# Side-chain replacements in an antibody against a CPCC domain protein

A tyrosine on one strand of the target, a bacterial cysteine-rich CPCC domain-containing protein, lay against all three heavy-chain CDRs of the starting antibody Fv. Around it were acidic residues and a hydrophobic patch. Every structure and binding effect described here was computed, not measured.

Target: MYPCQCCGYLTLGENTRDTYEICDVCFWEDDVVQNYDPNFSGGANDPSLNDAKNNYIKYKVADKKNKKFVRNPYSHEIPKK

Starting Fv: VH: EVKLLESGPGLVAPSESLSITCTISGFSFTDYAVSWIRQPPGKGLEWLGVIQLLGSTHFNSLFKSRLSITRDNSKSQVFLEMDSLQTDDTAMYYCAKKGRFLPIAYWGQGTSVTVSS VL: EIVMTQSPKFMSTSIGDRVNITCKATQNVSNRVTWYQQKPGQSPQALIFLASERITGVPARFTGSGSGTDFTLTINNVKSEDLADYFCLQFRGYPYTFGSGTKLEIK

Computed backbone of the complex, before any changes:
């Protein structure tokens, strides 16, 4: 399992990078362009990665309009030391 | 407005190769992934594969050995190559572009490919 | 590979009826299901994304429901223009897979 670039929880498959997988916890869509340029907005996600991280801290979702789709992380999705 | 147009050969002889060009205009917020789908006459939809913006690909395992998908971003074009065509490869071939939370959102009109001797 | 088992294959209905089309996934796909409509002679068009979200411009009589493995497209108050083939698509993981389709005819 790979960590979501937005929320950090282990919600992505091991080899799904650059495949537009959607994180179940924060609903960030894994966009290679936004991952490499974290200030780029308007890709697969309206907010940039940096804005989405701030949204997650404040609202527990990458983009507020997607709040109804998210869930709390499962215990196995929380990264260990 | 995003528009996609497929351009292919129409007729292909058995055992020959197929090349189809997808030309994309009116780029929108999600210009990153293009899928290829086919539909045999009177039948359902078959997902063939996808190419991402930077060129990585995923294929349907049934077709993987015969398919190549490439792109030229400077021309806004995606190319489908298929080898060793047989008569059951006769179908309408579509390209389709990703939208947000829609892996297959904007469809081309399709191009008909008939495989016959 | 995730198989989407779609039913019915064929449905004949009357104007004004309610129609249910189902897709069942062999694995949990969460809400990663799209429903498509394909009218005769046309390319498919998306109706519903993320299992239940209506695409802008799609009439309210089309609704999607379900999560996990069981999904339903419901057409309320069927109209003559609803004559089409309908397909579900899962996009939880590669390869993406379509249901086999449902041909809806109007009596």
């Amino acid at each position: 399992m790979y960590p979501c670039q937005c929320c950090g929880y282990l919600t992505l498959g091991e080899n799904t990078r650059d495949t537009y997988e959607i994180c179940d916890v924060c609903f960030w869509e894994d966009d290679v362009v936004q991952n490499y340029d974290p200030n780029f907005s308007g890709g697969a996600n309206d907010p940039s990665l940096n804005d989405a991280k701030n949204n997650y801290i404040k609202y527990k979702v990458a983009d507020k309009k997607n709040k109804k789709f998210v869930r709390n992380p499962y215990s196995h999705e929380i990264p260990k030391k | 407005e995003v528009k996609l147009l497929e351009s292919g050969p129409g007729l292909v002889a058995p055992s020959e190769s197929l090349s189809i060009t997808c030309t994309i205009s009116g780029f929108s917020f999600t210009d990153y992934a293009v899928s290829w789908i086919r539909q045999p006459p009177g039948k359902g939809l078959e997902w063939l594969g996808v190419i991402q913006l930077l060129g990585s690909t995923h294929f349907n395992s049934l077709f993987k050995s015969r398919l190549s998908i490439t792109r030229d971003n400077s021309k806004s074009q995606v190319f489908l190559e298929m080898d060793s065509l047989q008569t059951d490869d006769t179908a309408m071939y579509y390209c389709a572009k990703k939208g947000r939370f829609l892996p297959i959102a904007y469809w081309g009109q399709g191009t008909s490919v008939t495989v016959s001797s | 590979e995730i198989v989407m088992t779609q039913s019915p294959k064929f449905m004949s209905t009357s104007i004004g009826d309610r129609v249910n089309i189902t897709c069942k996934a062999t694995q949990n796909v969460s809400n990663r299901v799209t429903w498509y409509q394909q009218k005769p002679g046309q390319s498919p068009q998306a109706l519903i994304f993320l299992a239940s979200e209506r695409i802008t411009g799609v009439p309210a009589r089309f609704t999607g429901s379900g999560s996990g493995t069981d999904f339903t497209l419901t057409i309320n108050n069927v109209k003559s223009e609803d004559l089409a083939d309908y397909f579900c698509l899962q996009f939880r993981g590669y390869p993406y897979t379509f249901g086999s389709g449902t041909k809806l005819e109007i009596k």

H: and L: mark the antibody's heavy and light chains, and target residues have no prefix. Numbering is sequential along each chain. Each mutant was built on and compared with the template, the best design up to that point.

## H: alanine 105 to lysine

This CDR-H3 mutant came out ahead in the prediction and became the template. Neither side chain touched the target steadily, and L:Tyr94 lost its packing on Thr19, so the contacts did not explain the gain.

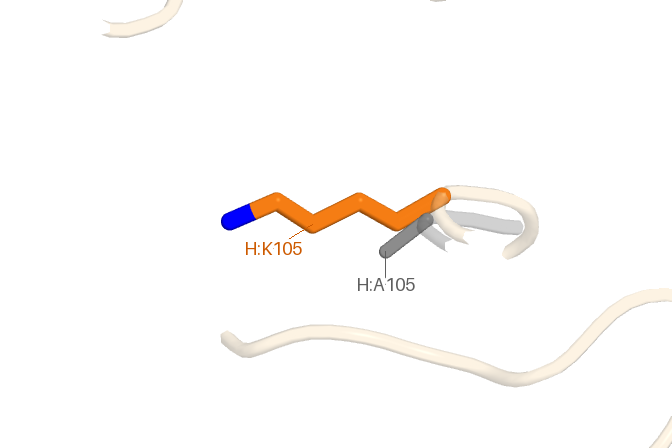
Position H:105 going from alanine to lysine, with the old side chain gray and the new one orange; target residues, blue in these close-ups, are too distant to appear. Only one of the repeated predictions is pictured each time, with dashes for its possible hydrogen bonds; some don't hold up in repeat predictions, and the text doesn't count them.

## H: phenylalanine 29 to leucine and L: arginine 32 to asparagine

The pair was predicted to destabilize the complex. H:29 had no steady contact in either form. In CDR-L1, L:Arg32 had formed a salt bridge with Asp24, packed on Ile22 and hydrogen-bonded to its backbone. The short, neutral asparagine only grazed Ile22, which probably outweighed new contacts from H:Leu53 and L:Ser30.

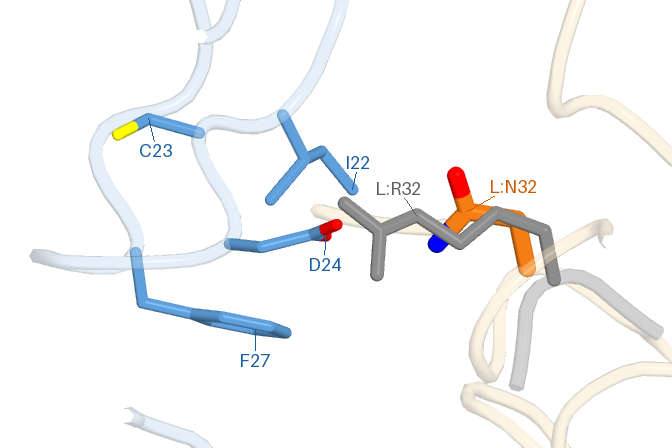
L: arginine 32 to asparagine, beside Ile22, Asp24 and Phe27.

## H: leucine 54 to phenylalanine and H: arginine 100 to tryptophan

This mutant was inferior by the score. The pose shifted, and H:Phe54 in CDR-H2 lay on Val33 and Phe40 instead of Val32. In CDR-H3, tryptophan rested on Lys65, giving up arginine's salt bridge with Asp46, hydrogen bond to the Gly43 backbone and packing on Ala44. That acidic loop plausibly suited a cation better than a ring.

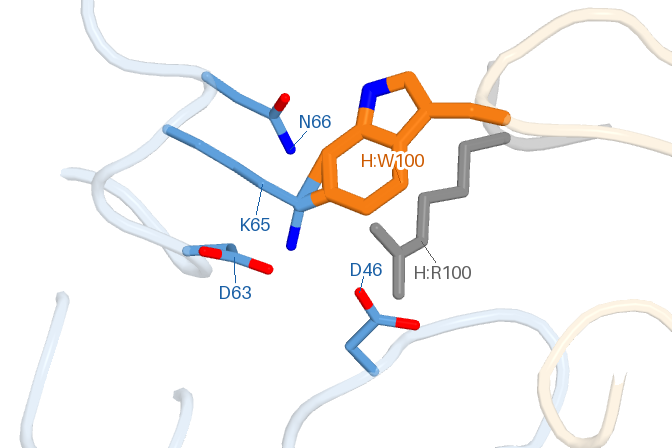
H: arginine 100 to tryptophan near Asp46 and Lys65, with the old binder laid onto the new pose.

## H: phenylalanine 101 to alanine

The prediction was essentially unchanged, and the template stayed. This CDR-H3 ring had packed on Ile22, Phe27 and Glu29, while alanine kept only the backbone hydrogen bond to Glu29. Despite its central location, the ring apparently contributed little overall.

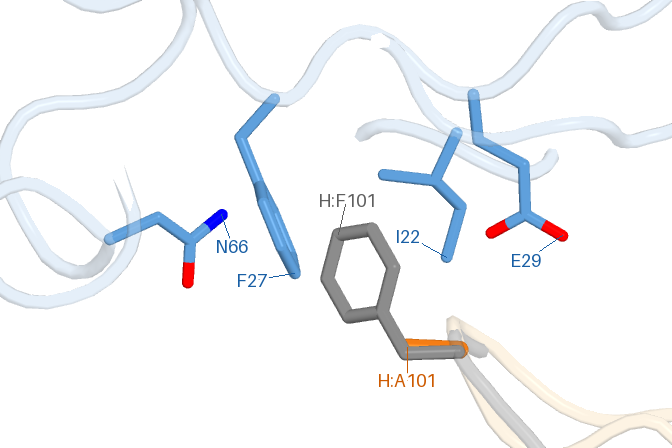
H: phenylalanine 101 to alanine, among Ile22, Phe27, Glu29 and Asn66.

## H: lysine 98 to arginine and L: tyrosine 94 to arginine

The mutant scored level with the template and was not kept. Like lysine, H:Arg98 in CDR-H3 packed on Tyr20 and paired with Glu29. L:Arg94 in CDR-L3 traded a faint touch on Thr19 for a hydrogen bond to its backbone and a salt bridge with Glu14. An exposed salt bridge may barely repay the cost of displacing water.

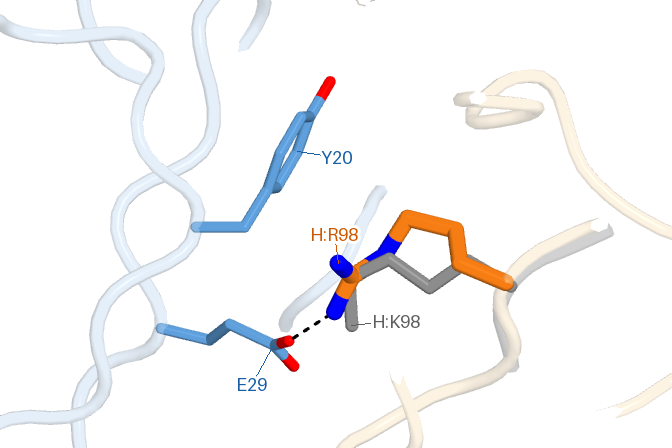
H: lysine 98 to arginine, next to Tyr20 and Glu29.

## L: leucine 50 to tyrosine

This CDR-L2 replacement was predicted to destabilize the complex greatly. Tyrosine still met Phe27 and Phe69, but the pose moved. H:Arg100 lost its contacts with Gly43 and Ala44 and approached the like-charged Lys65, while H:Phe101 left Ile22. The patch seemed sensitive to side-chain shape.

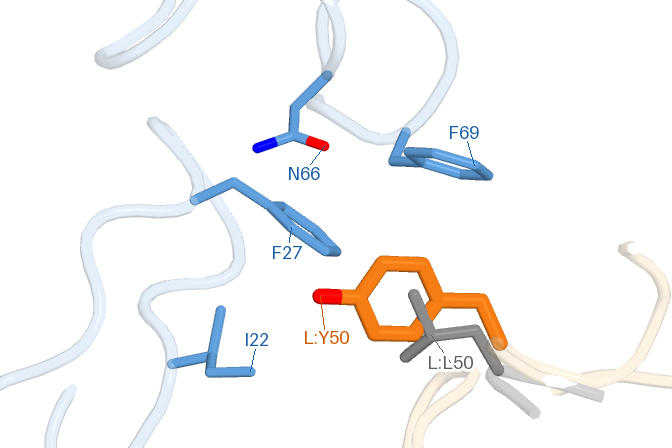
L: leucine 50 to tyrosine, with Phe27 and Phe69.

## L: tyrosine 94 to threonine and L: proline 95 to glutamine

These CDR-L3 replacements were superior by the score, and both entered the template. Threonine packed on Thr19, which tyrosine had only brushed, and H:Ser56 gained packing and a hydrogen bond with Asp18. Position L:95 made no steady contact before or after. A smaller side chain or a more flexible loop may have improved the fit.

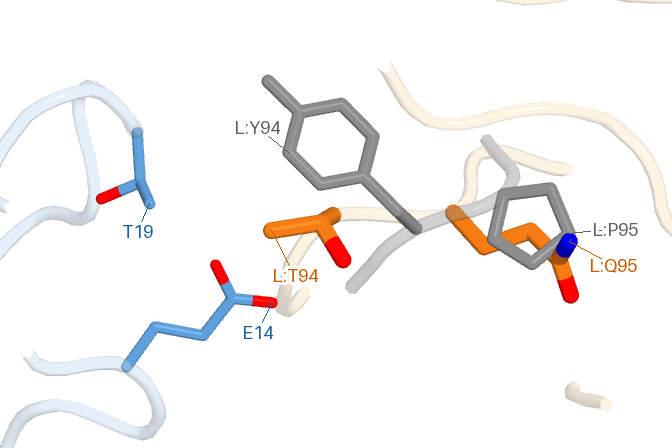
L: tyrosine 94 to threonine and L: proline 95 to glutamine, near Glu14 and Thr19.

## H: glutamine 52 to leucine and H: lysine 98 to glycine

The mutant fell far behind in the prediction. In CDR-H2, leucine packed on Thr19 and Tyr20 but could not supply glutamine's hydrogen bond to the Thr19 backbone. Glycine lost both the Tyr20 packing and the Glu29 salt bridge. Leaving these polar groups without their partners was the likely cost.

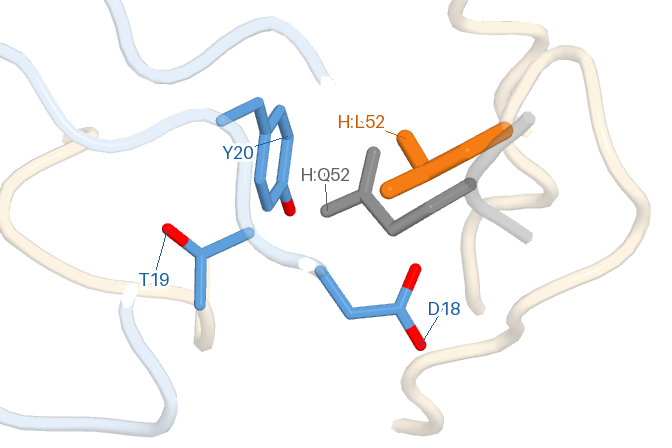
H: glutamine 52 to leucine, beside Asp18, Thr19 and Tyr20.

## H: threonine 30 to aspartate and L: leucine 50 to methionine

By the score, this pair was far inferior. In the template, H:Thr30 of CDR-H1 had packed on Val33 and Phe40 and made a backbone hydrogen bond to Tyr20. Aspartate touched only Gly43, perhaps because its charge suited those nonpolar neighbors poorly. Methionine kept Phe27 but lost Phe69, so either replacement could have been responsible.

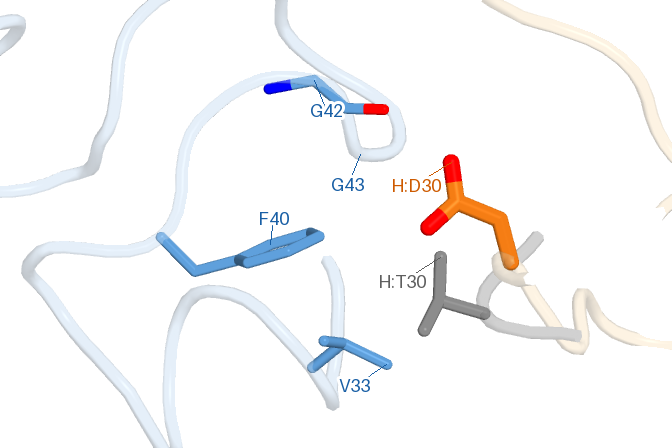
H: threonine 30 to aspartate, with Val33, Phe40 and Gly43.

## H: lysine 98 to arginine and L: glutamate 53 to arginine

A large destabilization was predicted. H:Arg98 again preserved lysine's contacts. L:Arg53 in CDR-L2 still packed on Phe69, but reversing the charge removed the salt bridge with Lys68. Since H:Arg98 had appeared in a neutral mutant, the reversal was the likelier cause.

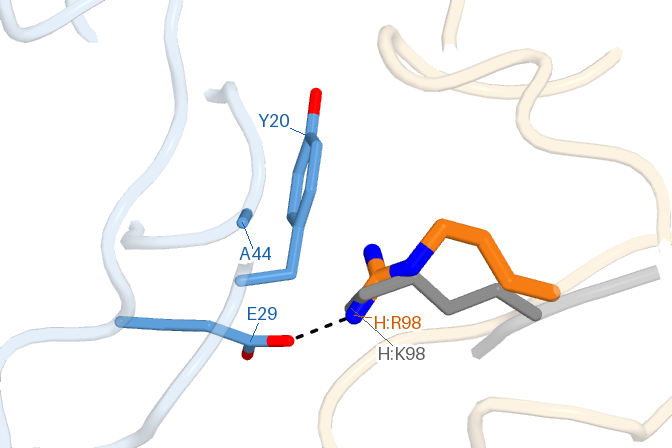
H: lysine 98 to arginine, with Tyr20, Glu29 and Ala44.

## H: phenylalanine 101 to glutamine and L: phenylalanine 91 to lysine

Together these were predicted to stabilize the complex, and the mutant became the template. Glutamine gave up packing on Phe27 and Glu29, kept Ile22 and the backbone bond to Glu29, and added a hydrogen bond to Asn66. In CDR-L3, where phenylalanine had scarcely reached Ile22, lysine hydrogen-bonded to the backbone of Thr19 and Tyr20. Polar groups seemed to serve this region better than rings, though neither replacement was tested alone.

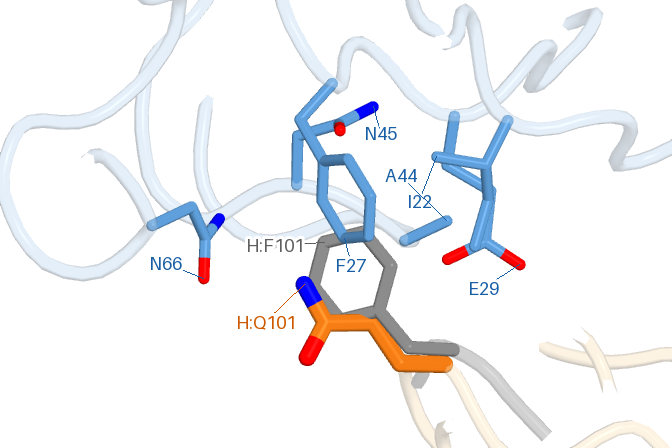
H: phenylalanine 101 to glutamine, among Ile22, Phe27, Glu29 and Asn66.

## H: leucine 53 to valine and L: arginine 32 to glutamate

This mutant was far inferior by the score. No reliable pose emerged, so its contacts could not be read. H:Leu53 in CDR-H2 had only skimmed Tyr20 and Val33, whereas L:Arg32 had paired with Asp24. Repulsion between glutamate and Asp24 was a plausible cause.

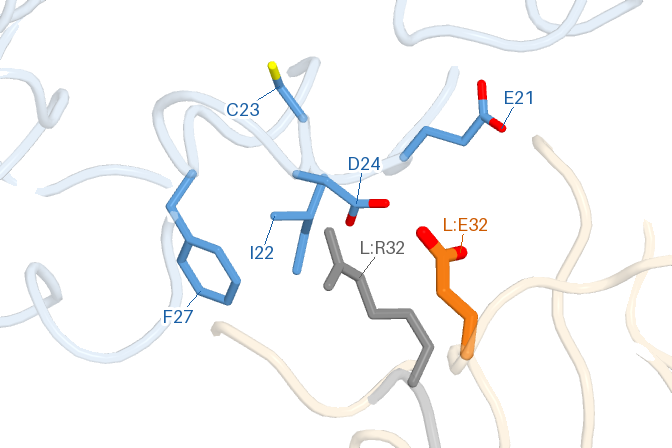
L: arginine 32 to glutamate, near Glu21, Ile22 and Asp24.

## L: arginine 32 to asparagine and L: leucine 50 to isoleucine

The prediction placed this pair far behind the template. Asparagine again lost the salt bridge and backbone hydrogen bond, along with packing on Phe27. Isoleucine retained Phe27 and Phe69. The visible losses pointed to L:32, although isoleucine's different branching may also have mattered.

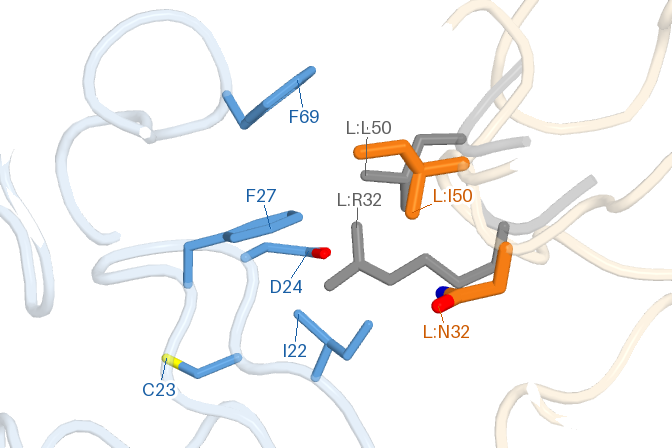
L: arginine 32 to asparagine and L: leucine 50 to isoleucine, with Ile22, Asp24, Phe27 and Phe69.

## L: arginine 32 to tyrosine and L: glutamate 53 to arginine

These replacements were predicted to destabilize the complex severely. Tyrosine kept the packing and backbone hydrogen bond at Ile22, but the salt bridges to Asp24 and Lys68 both disappeared, and L:Leu50 left Phe69. Hydrogen bonding apparently could not stand in for matched charges.

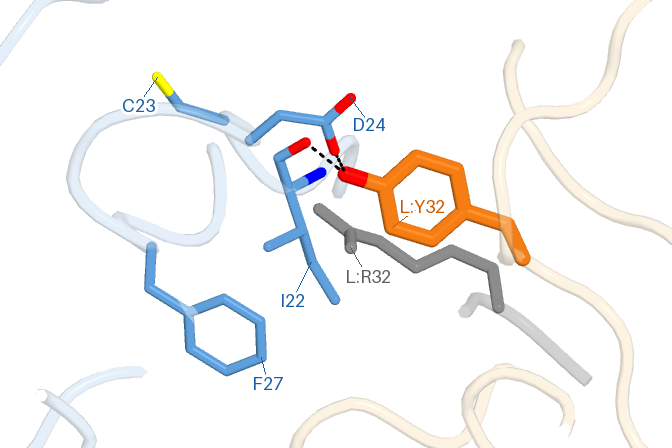
L: arginine 32 to tyrosine, beside Ile22, Asp24 and Phe27.

## H: tyrosine 32 to arginine and L: glutamate 53 to aspartate

The mutant came out far behind in the prediction. H:Tyr32 in CDR-H1 had packed on Ala44, while arginine found no steady partner. Aspartate retained the contacts with Lys68 and Phe69. The missing ring may have been the cause, but a cost from the shorter acid could not be excluded.

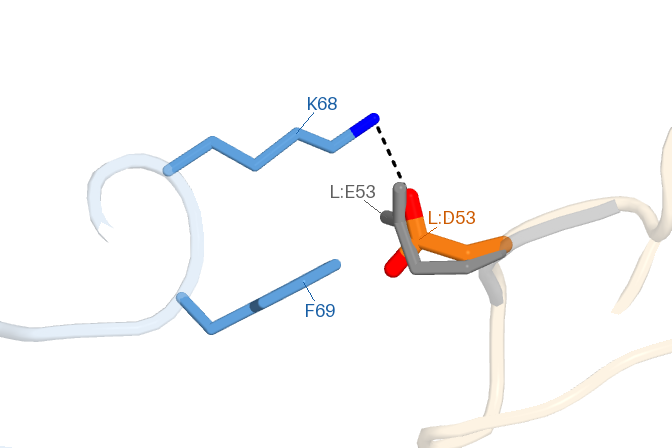
L: glutamate 53 to aspartate near Lys68 and Phe69, with the old binder laid onto the new pose.

## H: glutamine 52 to asparagine and H: glutamine 101 to arginine

The score hardly moved, and the template was retained. Asparagine stayed on Tyr20 but lost glutamine's hydrogen bond, by then made to the Asp18 backbone, while H:His58 gained one to Asp18. Arginine packed on Phe27 instead of Ile22 and kept the bonds to Glu29 and Asn66. Gains and losses seemingly balanced.

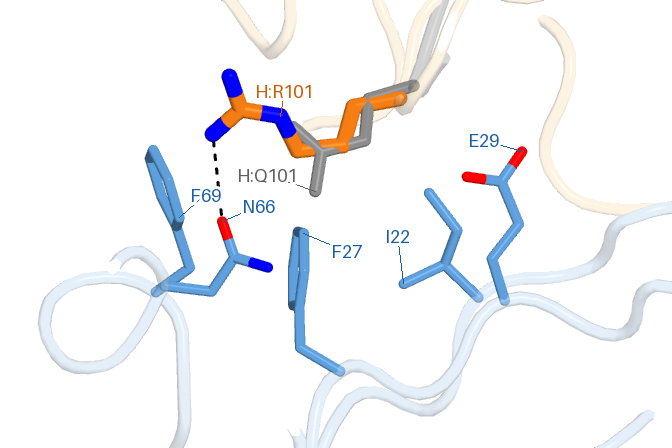
H: glutamine 101 to arginine, with Ile22, Phe27, Glu29 and Asn66.

## The final design

The best design carried H:Gln101, H:Lys105, L:Lys91, L:Thr94 and L:Gln95. It was far superior to the starting Fv by the score, and its interface was predicted with confidence.

Final Fv: VH: EVKLLESGPGLVAPSESLSITCTISGFSFTDYAVSWIRQPPGKGLEWLGVIQLLGSTHFNSLFKSRLSITRDNSKSQVFLEMDSLQTDDTAMYYCAKKGRQLPIKYWGQGTSVTVSS VL: EIVMTQSPKFMSTSIGDRVNITCKATQNVSNRVTWYQQKPGQSPQALIFLASERITGVPARFTGSGSGTDFTLTINNVKSEDLADYFCLQKRGTQYTFGSGTKLEIK

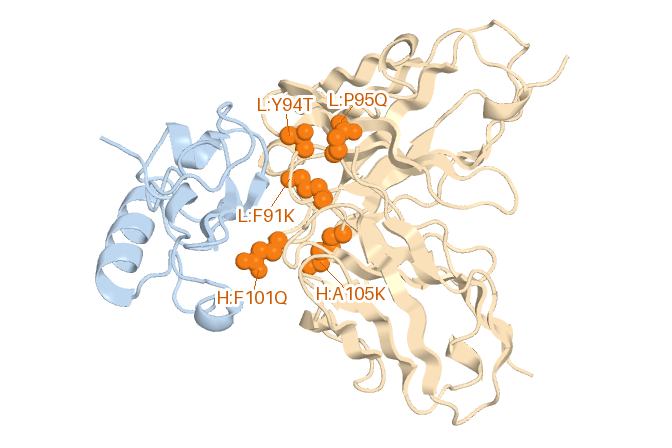
The final complex, with the target pale blue, the binder pale orange and the side chains that differ from the start as orange spheres.

## What the target wanted from a binder

The predictions favored long, positive side chains facing the target's acids: L:Arg32 and L:Arg92 at Asp24, H:Arg100 at Asp46, and lysine or arginine at H:98, lying on Tyr20 and reaching Glu29. Lys68 called for the opposite charge, supplied by L:Glu53. Beside it, Phe27 and Phe69 were best served by leucine at L:50, and Ala44 was covered by H:Tyr32.

The strand around Tyr20 and its adjoining loop favored hydrogen-bond donors such as L:Lys91 and H:Gln52, with a small threonine at L:94. Position H:101 was tolerant, and the best design paired a glutamine there with Asn66.

The clearest thing to avoid was tyrosine at L:50. The predictions also disfavored removing or reversing the charges at L:32, L:53, H:98 and H:100, and placing an acid at H:30, although that evidence came from paired replacements.